Side-chain substitutions in a minibinder against a DUF1130 protein

The target was a DUF1130-containing protein from Flavobacteriaceae, possibly a single domain of it.

Target sequence: MHPEIFTIGYGNQRIEDIIFKLKRFGVTLLVDVRTTPFSRFNPNFRKVKLELHLMNNDIKYLFLGNELGGRPNDVSCYTDNVVDYDKVIRTEIFQEGINAVKELSTDFNIVLLCAELNPNSCHRKAMIGDYLELMGYRVKHILKDGTILNELF

Starting binder sequence: QERPMTLDEQYQFAQRRFSEYHRRQGGGGLSPAELQALIDRQTEELLDQADDLTEEELEALYEEFMQ

Co-folded model of the target and the binder:
Amino acid sequence: MHPEIFTIGYGNQRIEDIIFKLKRFGVTLLVDVRTTPFSRFNPNFRKVKLELHLMNNDIKYLFLGNELGGRPNDVSCYTDNVVDYDKVIRTEIFQEGINAVKELSTDFNIVLLCAELNPNSCHRKAMIGDYLELMGYRVKHILKDGTILNELF
Amino acid sequence: QERPMTLDEQYQFAQRRFSEYHRRQGGGGLSPAELQALIDRQTEELLDQADDLTEEELEALYEEFMQ
């Protein structure tokens, strides 16, 4: 049996649209994987407001942007000033974040949150999701229309 | 002088400054979780007023914010 882990990117969606999708998929824990949990133009996705909205909807919040963010502080994770995911996944801090997600997935239905709408151009898939799939997890990328990337059903 | 800070840099600046301030004040009787929540709220309030600021400009904004 493979645990399921969801991902979602809010893009320009309203907080109500995001919460609706999280409830539809039975999400109970949102793990924020943004390096900086702040949105200048989407205040409801700033860490404090987002956590409050989630709490009011019986969804727990955990910030793991230091461990799983797409723009790590460690300069050794970069090649020619571009983040190199092969280097990131070898770091101890990334492994700590992955282990936390794996452990929490036994008790919670998890979604990983970032800002970018399209999973195919976001670290939530290319760095985190693809890695988790290699480890035997089923990763489901929730799209704007509420469907899952590459699912027929 | 210099270039405007990125949002990442601004956020890290604010988190560091408010954390340092509250550490020096002894935490005010707050739990670690409550203290982090306060720091996060202050960070969001400060950055709501910030835009394309240099480090010097953000430092000045922070000092005014803390008066």
């Amino acid at each position: 049996m493979h645990p399921e882990i969801f991902t979602i990117g809010y893009g320009n969606q309203r907080i109500e649209d995001i919460i609706f999708k999280l409830k539809r998929f039975g999400v109970t824990l949102l793990v924020d994987v943004r390096t900086t949990p702040f949105s200048r133009f989407n205040p409801n996705f700033r860490k404090v407001k987002l956590e409050l909205h989630l709490m009011n909807n019986d969804i727990k919040y955990l910030f793991l942007g230091n461990e799983l963010g797409g723009r790590p502080n460690d300069v050794s994770c970069y090649t020619d000033n571009v983040v190199d995911y092969d280097k990131v996944i070898r770091t101890e801090i990334f492994q700590e974040g992955i282990n936390a997600v794996k452990e929490l997935s036994t008790d919670f239905n998890i979604v990983l949150l970032c800002a970018e709408l399209n999973p195919n151009s976001c670290h939530r898939k290319a760095m985190i999701g693809d890695y988790l799939e290699l480890m035997g997890y089923r990763v489901k990328h929730i799209l704007k229309d509420g469907t899952i990337l590459n699912e027929l059903f | 002088q210099e270039r405007p800070m990125t949002l990442d840099e601004q956020y890290q600046f604010a988190q560091r400054r408010f954390s340092e301030y509250h550490r020096r004040q002894g935490g005010g009787g707050l739990s670690p979780a409550e203290l982090q929540a306060l720091i996060d709220r202050q960070t969001e309030e400060l950055l709501d007023q910030a835009d394309d600021l240099t480090e010097e400009e953000l430092e000045a904004l922070y000092e005014e914010f803390m008066q």

Every structure and every statement about binding here came from computation, and none was measured by experiment.

1. The variant with aspartate in place of Tyr11, in the binder's first helix, was predicted to engage the target far less strongly than the parent sequence (the best design so far, here the starting binder). The tyrosine had rested against Thr36, Pro37 and Phe38 of a target loop, and the variant could not be docked reliably. A small, charged side chain was probably a poor replacement for an aromatic ring on this largely nonpolar surface. Tyr11 stayed.

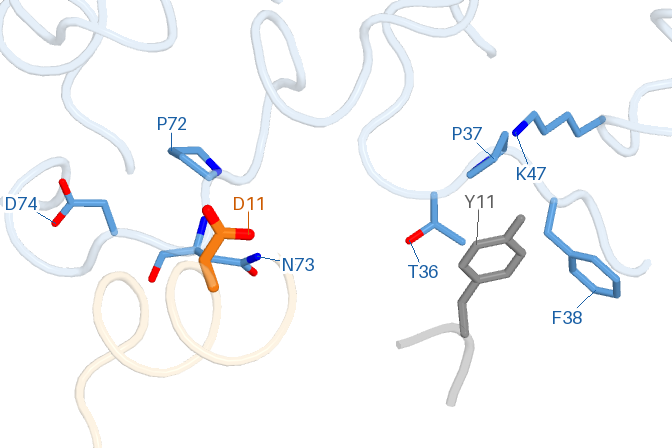
Aspartate (orange) in place of Tyr11 (gray), laid onto the parent's pose, with target residues in blue, including Thr36, Pro37 and Phe38. Throughout, dashed lines are the polar contacts of just the one model drawn; the discussion ignores those that don't recur across predictions.

2. The binder carrying histidine in place of Tyr11 greatly underperformed the parent sequence in predicted binding. Again no dependable model of the complex emerged. Histidine is aromatic, but smaller and more polar than tyrosine, which suggested that the target's Pro37 and Phe38 called for a broader, more hydrophobic face. The substitution was dropped.

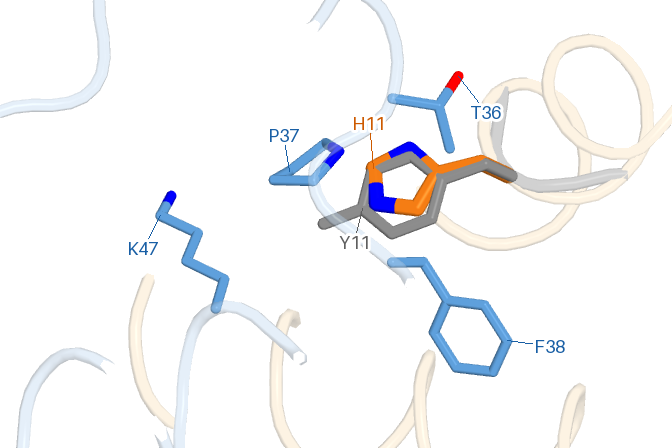
Histidine in place of Tyr11, laid onto the parent's pose beside target residues Thr36, Pro37, Phe38 and Lys47.

3. Once glutamate was introduced in place of Asp48, in the binder's second helix, the predicted interaction strengthened. The aspartate had formed a salt bridge with the target's Arg46, whereas the glutamate only grazed Arg46 and Phe38. These contacts did not account for the gain, although glutamate kept the negative charge and generally suits a helix better than aspartate does. This variant became the parent sequence.

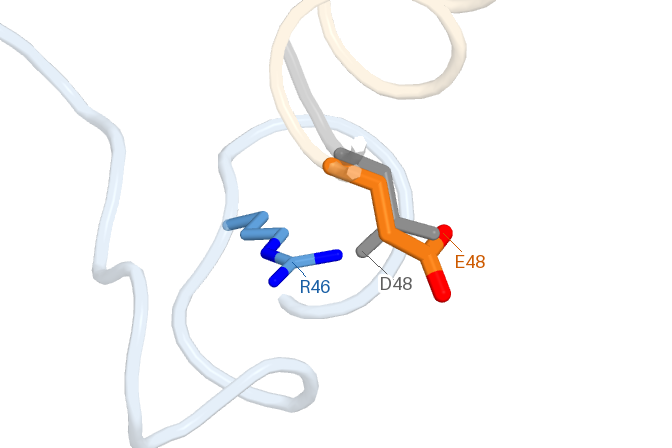
Glutamate in place of Asp48, with the target's Arg46.

4. Carrying glycine in place of Asp51, in the loop after the second helix, the binder was expected to attach less firmly. In the parent sequence Asp51 formed a salt bridge with the target's Arg40, and glycine left only a faint contact there. Loss of the charge pair was the likely cost, perhaps along with a more flexible loop. Asp51 was retained.

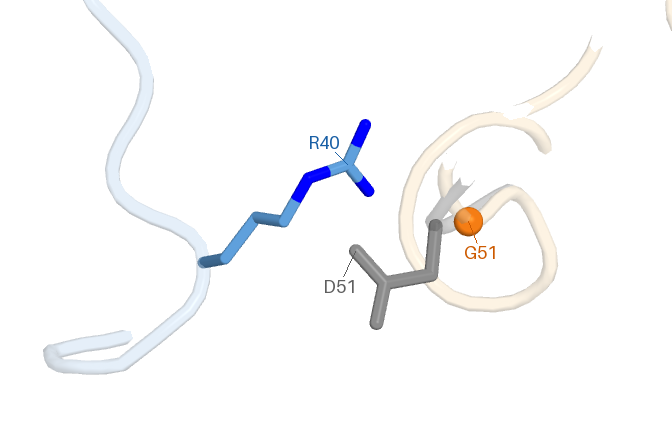
Glycine in place of Asp51, with the target's Arg40.

5. The variant with alanine in place of Arg24, set against the parent sequence, was predicted to be a roughly equivalent binder. Neither side chain at this first-helix position made lasting contact with the target, which presumably explained why removing a long, charged group mattered so little. The substitution was not carried forward.

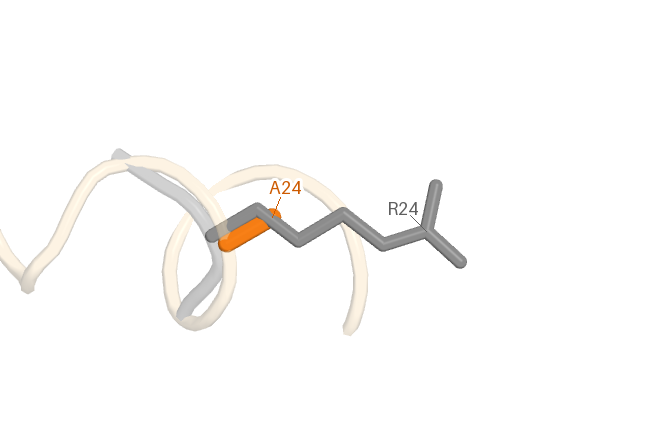
Alanine in place of Arg24, with no target residue near enough to be drawn.

6. The variant with asparagine in place of Asp8, in the first helix, engaged the target less strongly than the parent sequence in the prediction. The aspartate had made a hydrogen bond to the target's Thr36 and a salt bridge with its Arg71. Asparagine, similar in shape but neutral, preserved the hydrogen bond and lost the salt bridge, pointing to the charge as the useful feature. Asp8 stayed.

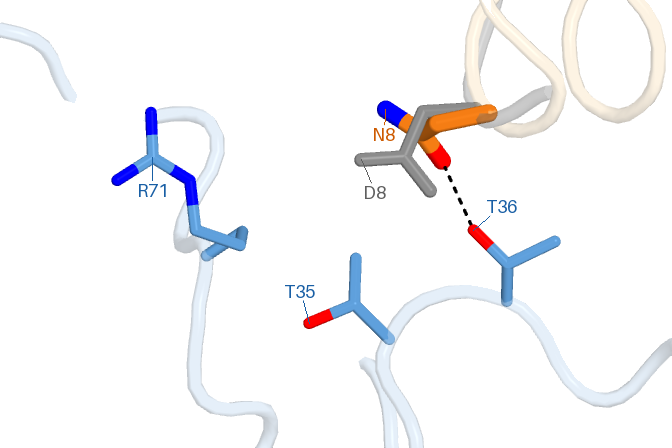
Asparagine in place of Asp8, with target residues Thr35, Thr36 and Arg71.

7. With tyrosine in place of Glu44, in the second helix, the binder fell far short of the parent sequence in modelled binding. The glutamate had lain against the target's Phe38, Arg46 and Val48 while hydrogen bonding to the backbone of its Lys47 and Val48. The variant had no reliable placement. A carboxylate is well suited to accepting hydrogen bonds from backbone amides, and a bulky ring probably could neither reproduce them nor fit the space. Glu44 was kept.

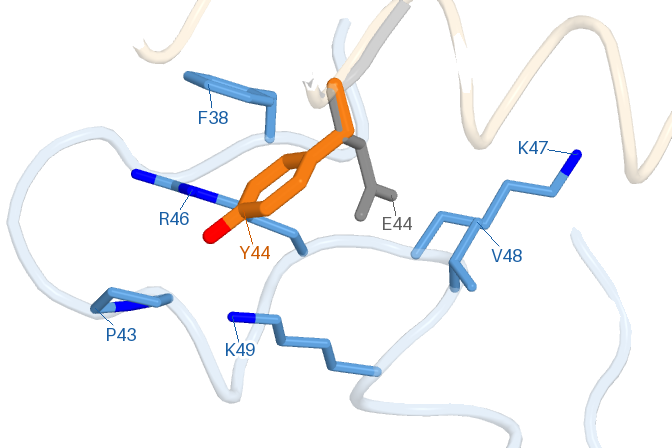
Tyrosine in place of Glu44, laid onto the parent's pose among target residues including Phe38, Arg46, Lys47 and Val48.

8. When threonine was introduced in place of Asp8, the computed interaction weakened. Like asparagine, threonine still hydrogen bonded to the target's Thr36 but offered no salt bridge to Arg71. That different neutral side chains shared this result strengthened the inference that position 8 needed a negative charge. The parent sequence was unchanged.

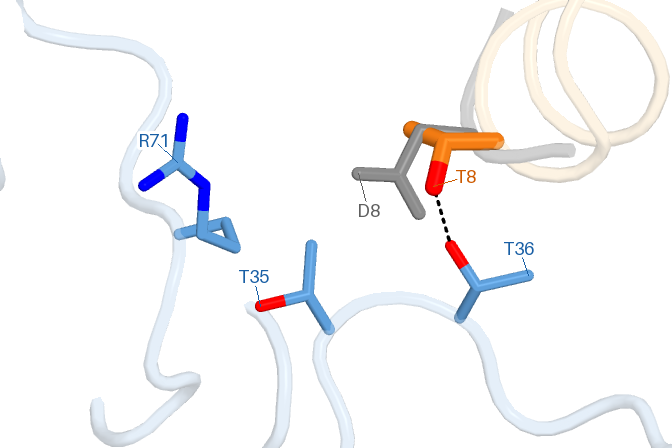
Threonine in place of Asp8, with target residues Thr35, Thr36 and Arg71.

9. Carrying glutamate in place of Asp40, in the second helix, the binder was predicted to attach much less firmly. The aspartate had sat against the target's Lys47 and formed a salt bridge with it, while the variant's binding geometry was left uncertain. Since the charge was conserved, the extra methylene group may have pushed the carboxylate beyond its best position. Asp40 remained.

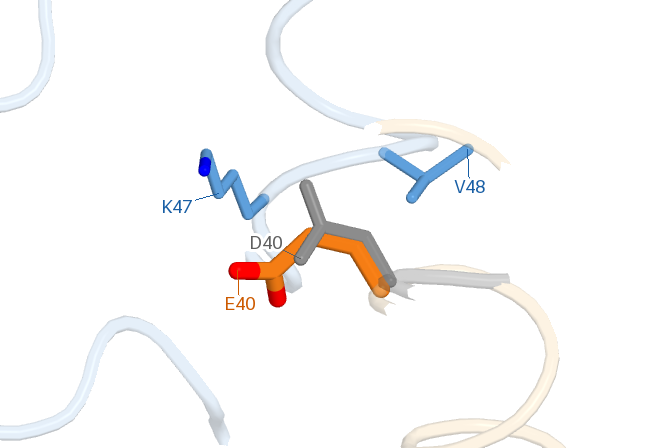
Glutamate in place of Asp40, laid onto the parent's pose beside target residues Lys47 and Val48.

10. The variant with lysine in place of Gln10, in the first helix, was a far weaker predicted binder than the parent sequence. The glutamine had hydrogen bonded to the target's Arg40, and the variant yielded no trustworthy complex. Lysine cannot accept a hydrogen bond from arginine, and the like charges would probably have repelled each other. The substitution was discarded.

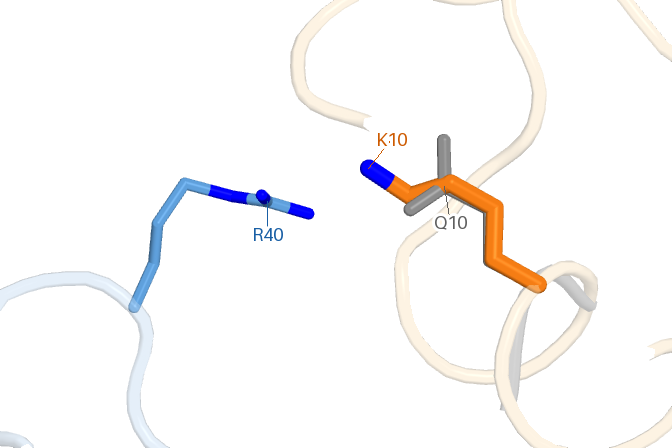
Lysine in place of Gln10, laid onto the parent's pose beside the target's Arg40.

11. The variant with asparagine in place of Asp51 was computed to engage the target much less strongly than the parent sequence. It could not be positioned with confidence, and its neutral amide could not have replaced the salt bridge to the target's Arg40. Together with the glycine variant, this implied that the charge mattered, though the contacts did not show why asparagine fared worse than glycine. Asp51 stayed.

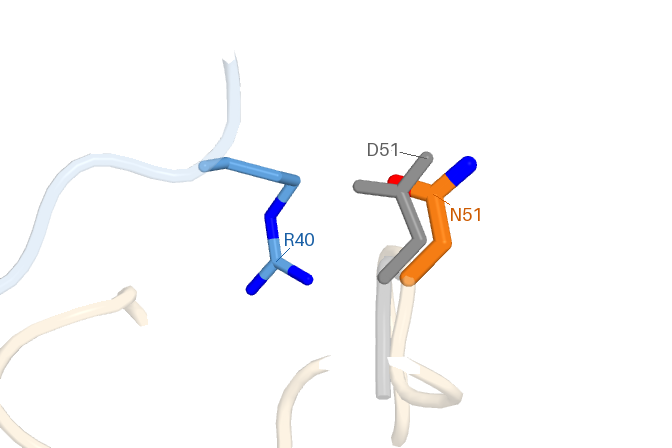
Asparagine in place of Asp51, laid onto the parent's pose beside the target's Arg40.

12. The binder carrying glutamate in place of Leu47, in the second helix, underperformed the parent sequence by a wide margin in predicted binding. The leucine side chain had nestled against the target's Phe38, and its backbone had hydrogen bonded to the target's Arg40. No credible arrangement was found for the variant. Putting a carboxylate against the phenyl ring probably sacrificed a close hydrophobic fit. Leu47 was retained.

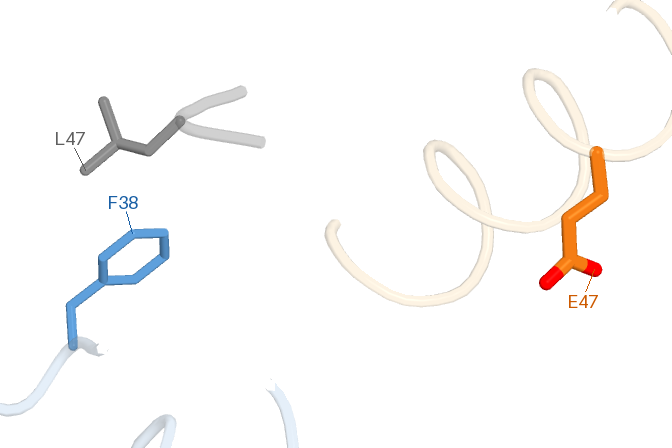
Glutamate in place of Leu47, laid onto the parent's pose beside the target's Phe38.

13. Once threonine was introduced in place of Glu48, the modelled interaction weakened sharply. Threonine made a hydrogen bond to the target's Arg46, where glutamate had only brushed Arg46 and Phe38, so the contacts alone did not explain the loss. Unlike both aspartate and glutamate, however, threonine had no negative charge to offer the arginine, and its branched side chain may have suited the helix poorly. Glu48 was kept.

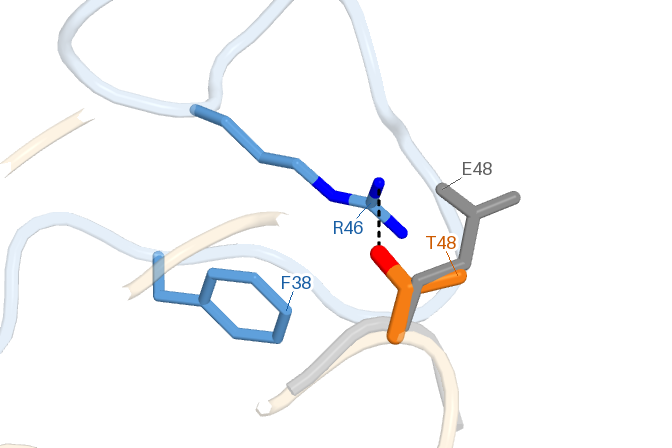
Threonine in place of Glu48, with target residues Phe38 and Arg46.

14. Carrying glutamate in place of Arg41, in the second helix, the binder was expected to attach far less firmly. The arginine had made only glancing contact with the target's Val48, and the variant gave no dependable docking. So light a contact hardly explained so large a drop. The new carboxylate may have been unwelcome beside a nonpolar valine and close to the binder's own Asp40 and Glu44. The substitution was dropped.

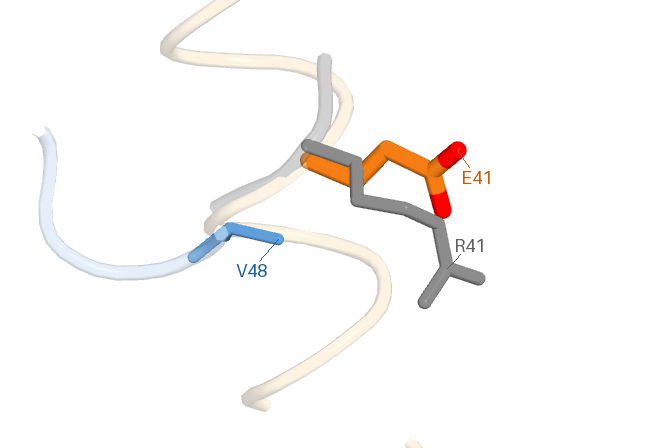
Glutamate in place of Arg41, with the target's Val48.

15. The variant with glutamine in place of Asp40, set against the parent sequence, was predicted to be a much weaker binder. Its position on the target was unresolved. Glutamine lacked the charge for a salt bridge with the target's Lys47 and, like the glutamate tried earlier, was longer than aspartate. The shared result suggested that a short side chain was important here. Asp40 stayed.

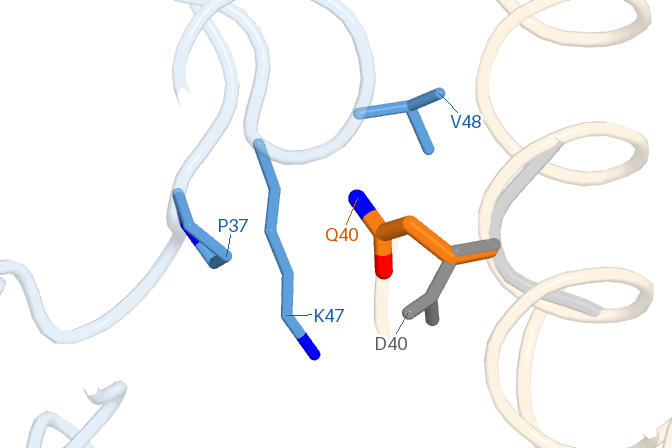
Glutamine in place of Asp40, laid onto the parent's pose beside target residues Pro37, Lys47 and Val48.

16. The variant with tryptophan in place of Ala50, in the loop after the second helix, engaged the target far less strongly than the parent sequence in the calculation. The alanine had hydrogen bonded to the target's Arg40 through its backbone, and the variant could not be placed reliably. Tryptophan has the same backbone atoms, so its bulk probably crowded the site or altered the loop's shape. Ala50 was retained.

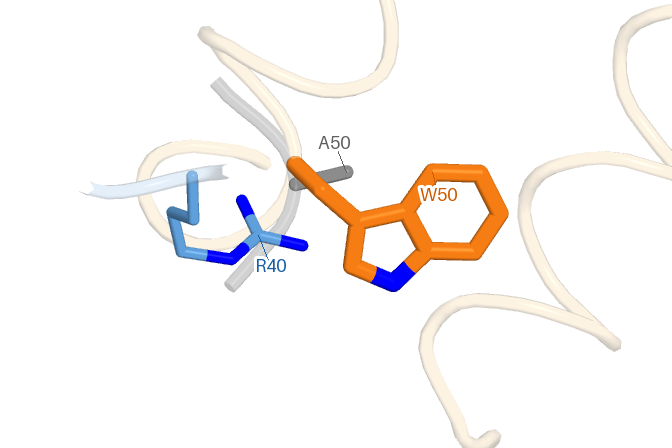
Tryptophan in place of Ala50, laid onto the parent's pose beside the target's Arg40.

17. The binder carrying valine in place of Arg41 outperformed the parent sequence in predicted binding. Where arginine had merely skimmed the target's Val48, valine settled against it. A compact hydrophobic group apparently matched this neighbor better than either charged side chain, arginine or glutamate. The variant, now with both Val41 and Glu48, became the parent sequence.

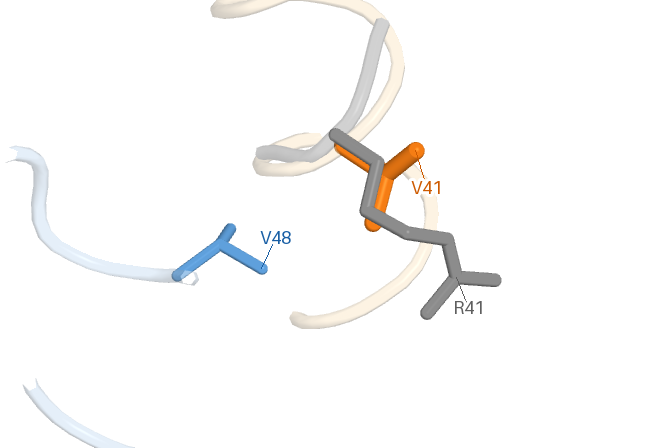
Valine in place of Arg41, with the target's Val48.

18. With tryptophan introduced in place of Leu47, the predicted interaction weakened greatly. Leucine had fitted against the target's Phe38, and no convincing complex was obtained with the larger residue. The indole ring was probably too big despite being hydrophobic. Taken with the glutamate variant, this suggested that position 47 was selective for both size and nonpolar character. Leu47 stayed.

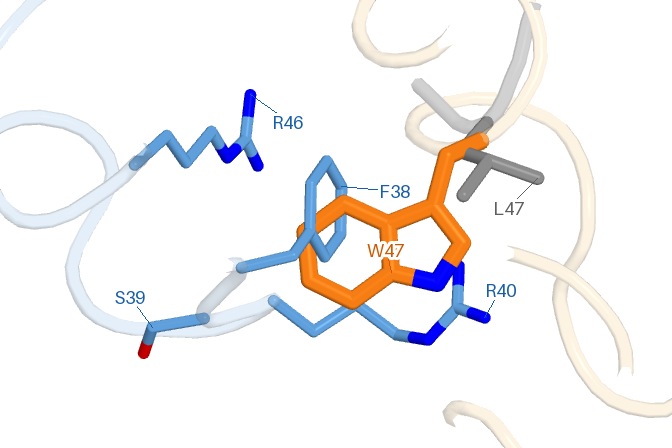
Tryptophan in place of Leu47, laid onto the parent's pose beside target residues Phe38, Ser39, Arg40 and Arg46.

19. Carrying asparagine in place of Gln12, in the first helix, the binder was predicted to attach more firmly. The glutamine had hydrogen bonded to the target's Asn73, whereas the shorter asparagine made no persistent contact with the target. The contacts did not explain the improvement, but that hydrogen bond was evidently dispensable in the model. The substitution was carried forward.

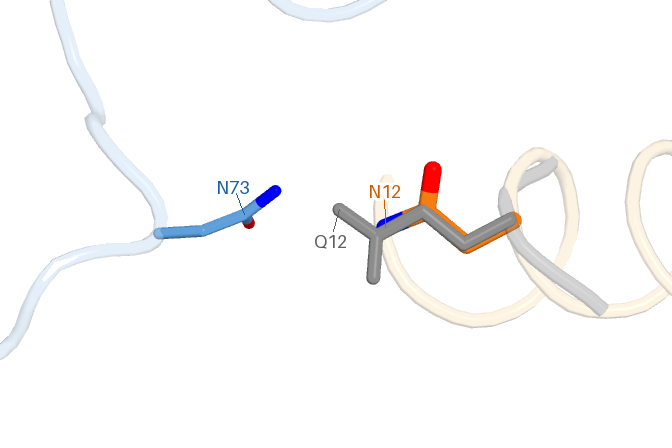
Asparagine in place of Gln12, with the target's Asn73.

The best design overall was the variant from trial 19, which combined asparagine in place of Gln12, valine in place of Arg41 and glutamate in place of Asp48. It was predicted to bind far better than the starting design, and its interface was modelled with confidence.

Final binder sequence: QERPMTLDEQYNFAQRRFSEYHRRQGGGGLSPAELQALIDVQTEELLEQADDLTEEELEALYEEFMQ

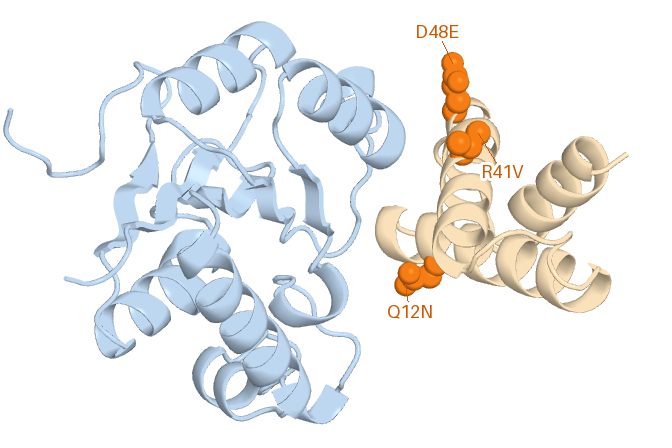
The whole final complex, with the target in pale blue, the binder in pale orange and the side chains that differ from the start as orange spheres.

The predictions favored a binder that covered the target's Phe38 with well-fitted side chains: a large aromatic at position 11, which also spanned the target's Thr36 and Pro37, and a medium-sized aliphatic at position 47. Leu7 shared this patch but was never varied. A compact hydrophobic residue at position 41 suited the target's Val48.

Around these contacts, the predictions favored partners for the target's basic residues: aspartate at binder position 8 for Arg71, the short aspartate at 40 for Lys47, and glutamate at 44 to lie along Arg46 and hydrogen bond to the backbone of Lys47 and Val48. The target's Arg40 was served by Gln10 and by the backbone of the small Ala50. Glutamate at 48 and aspartate at 51 were also preferred, although neither was among the steady contacts of the final model.

The changes to avoid, by the same predictions, were neutralizing those acidic residues, lengthening Asp40, facing the target's Arg40 with a positive charge, putting a carboxylate at position 11, 41 or 47, shrinking the ring at 11, and introducing bulky aromatics at 44, 47 or 50.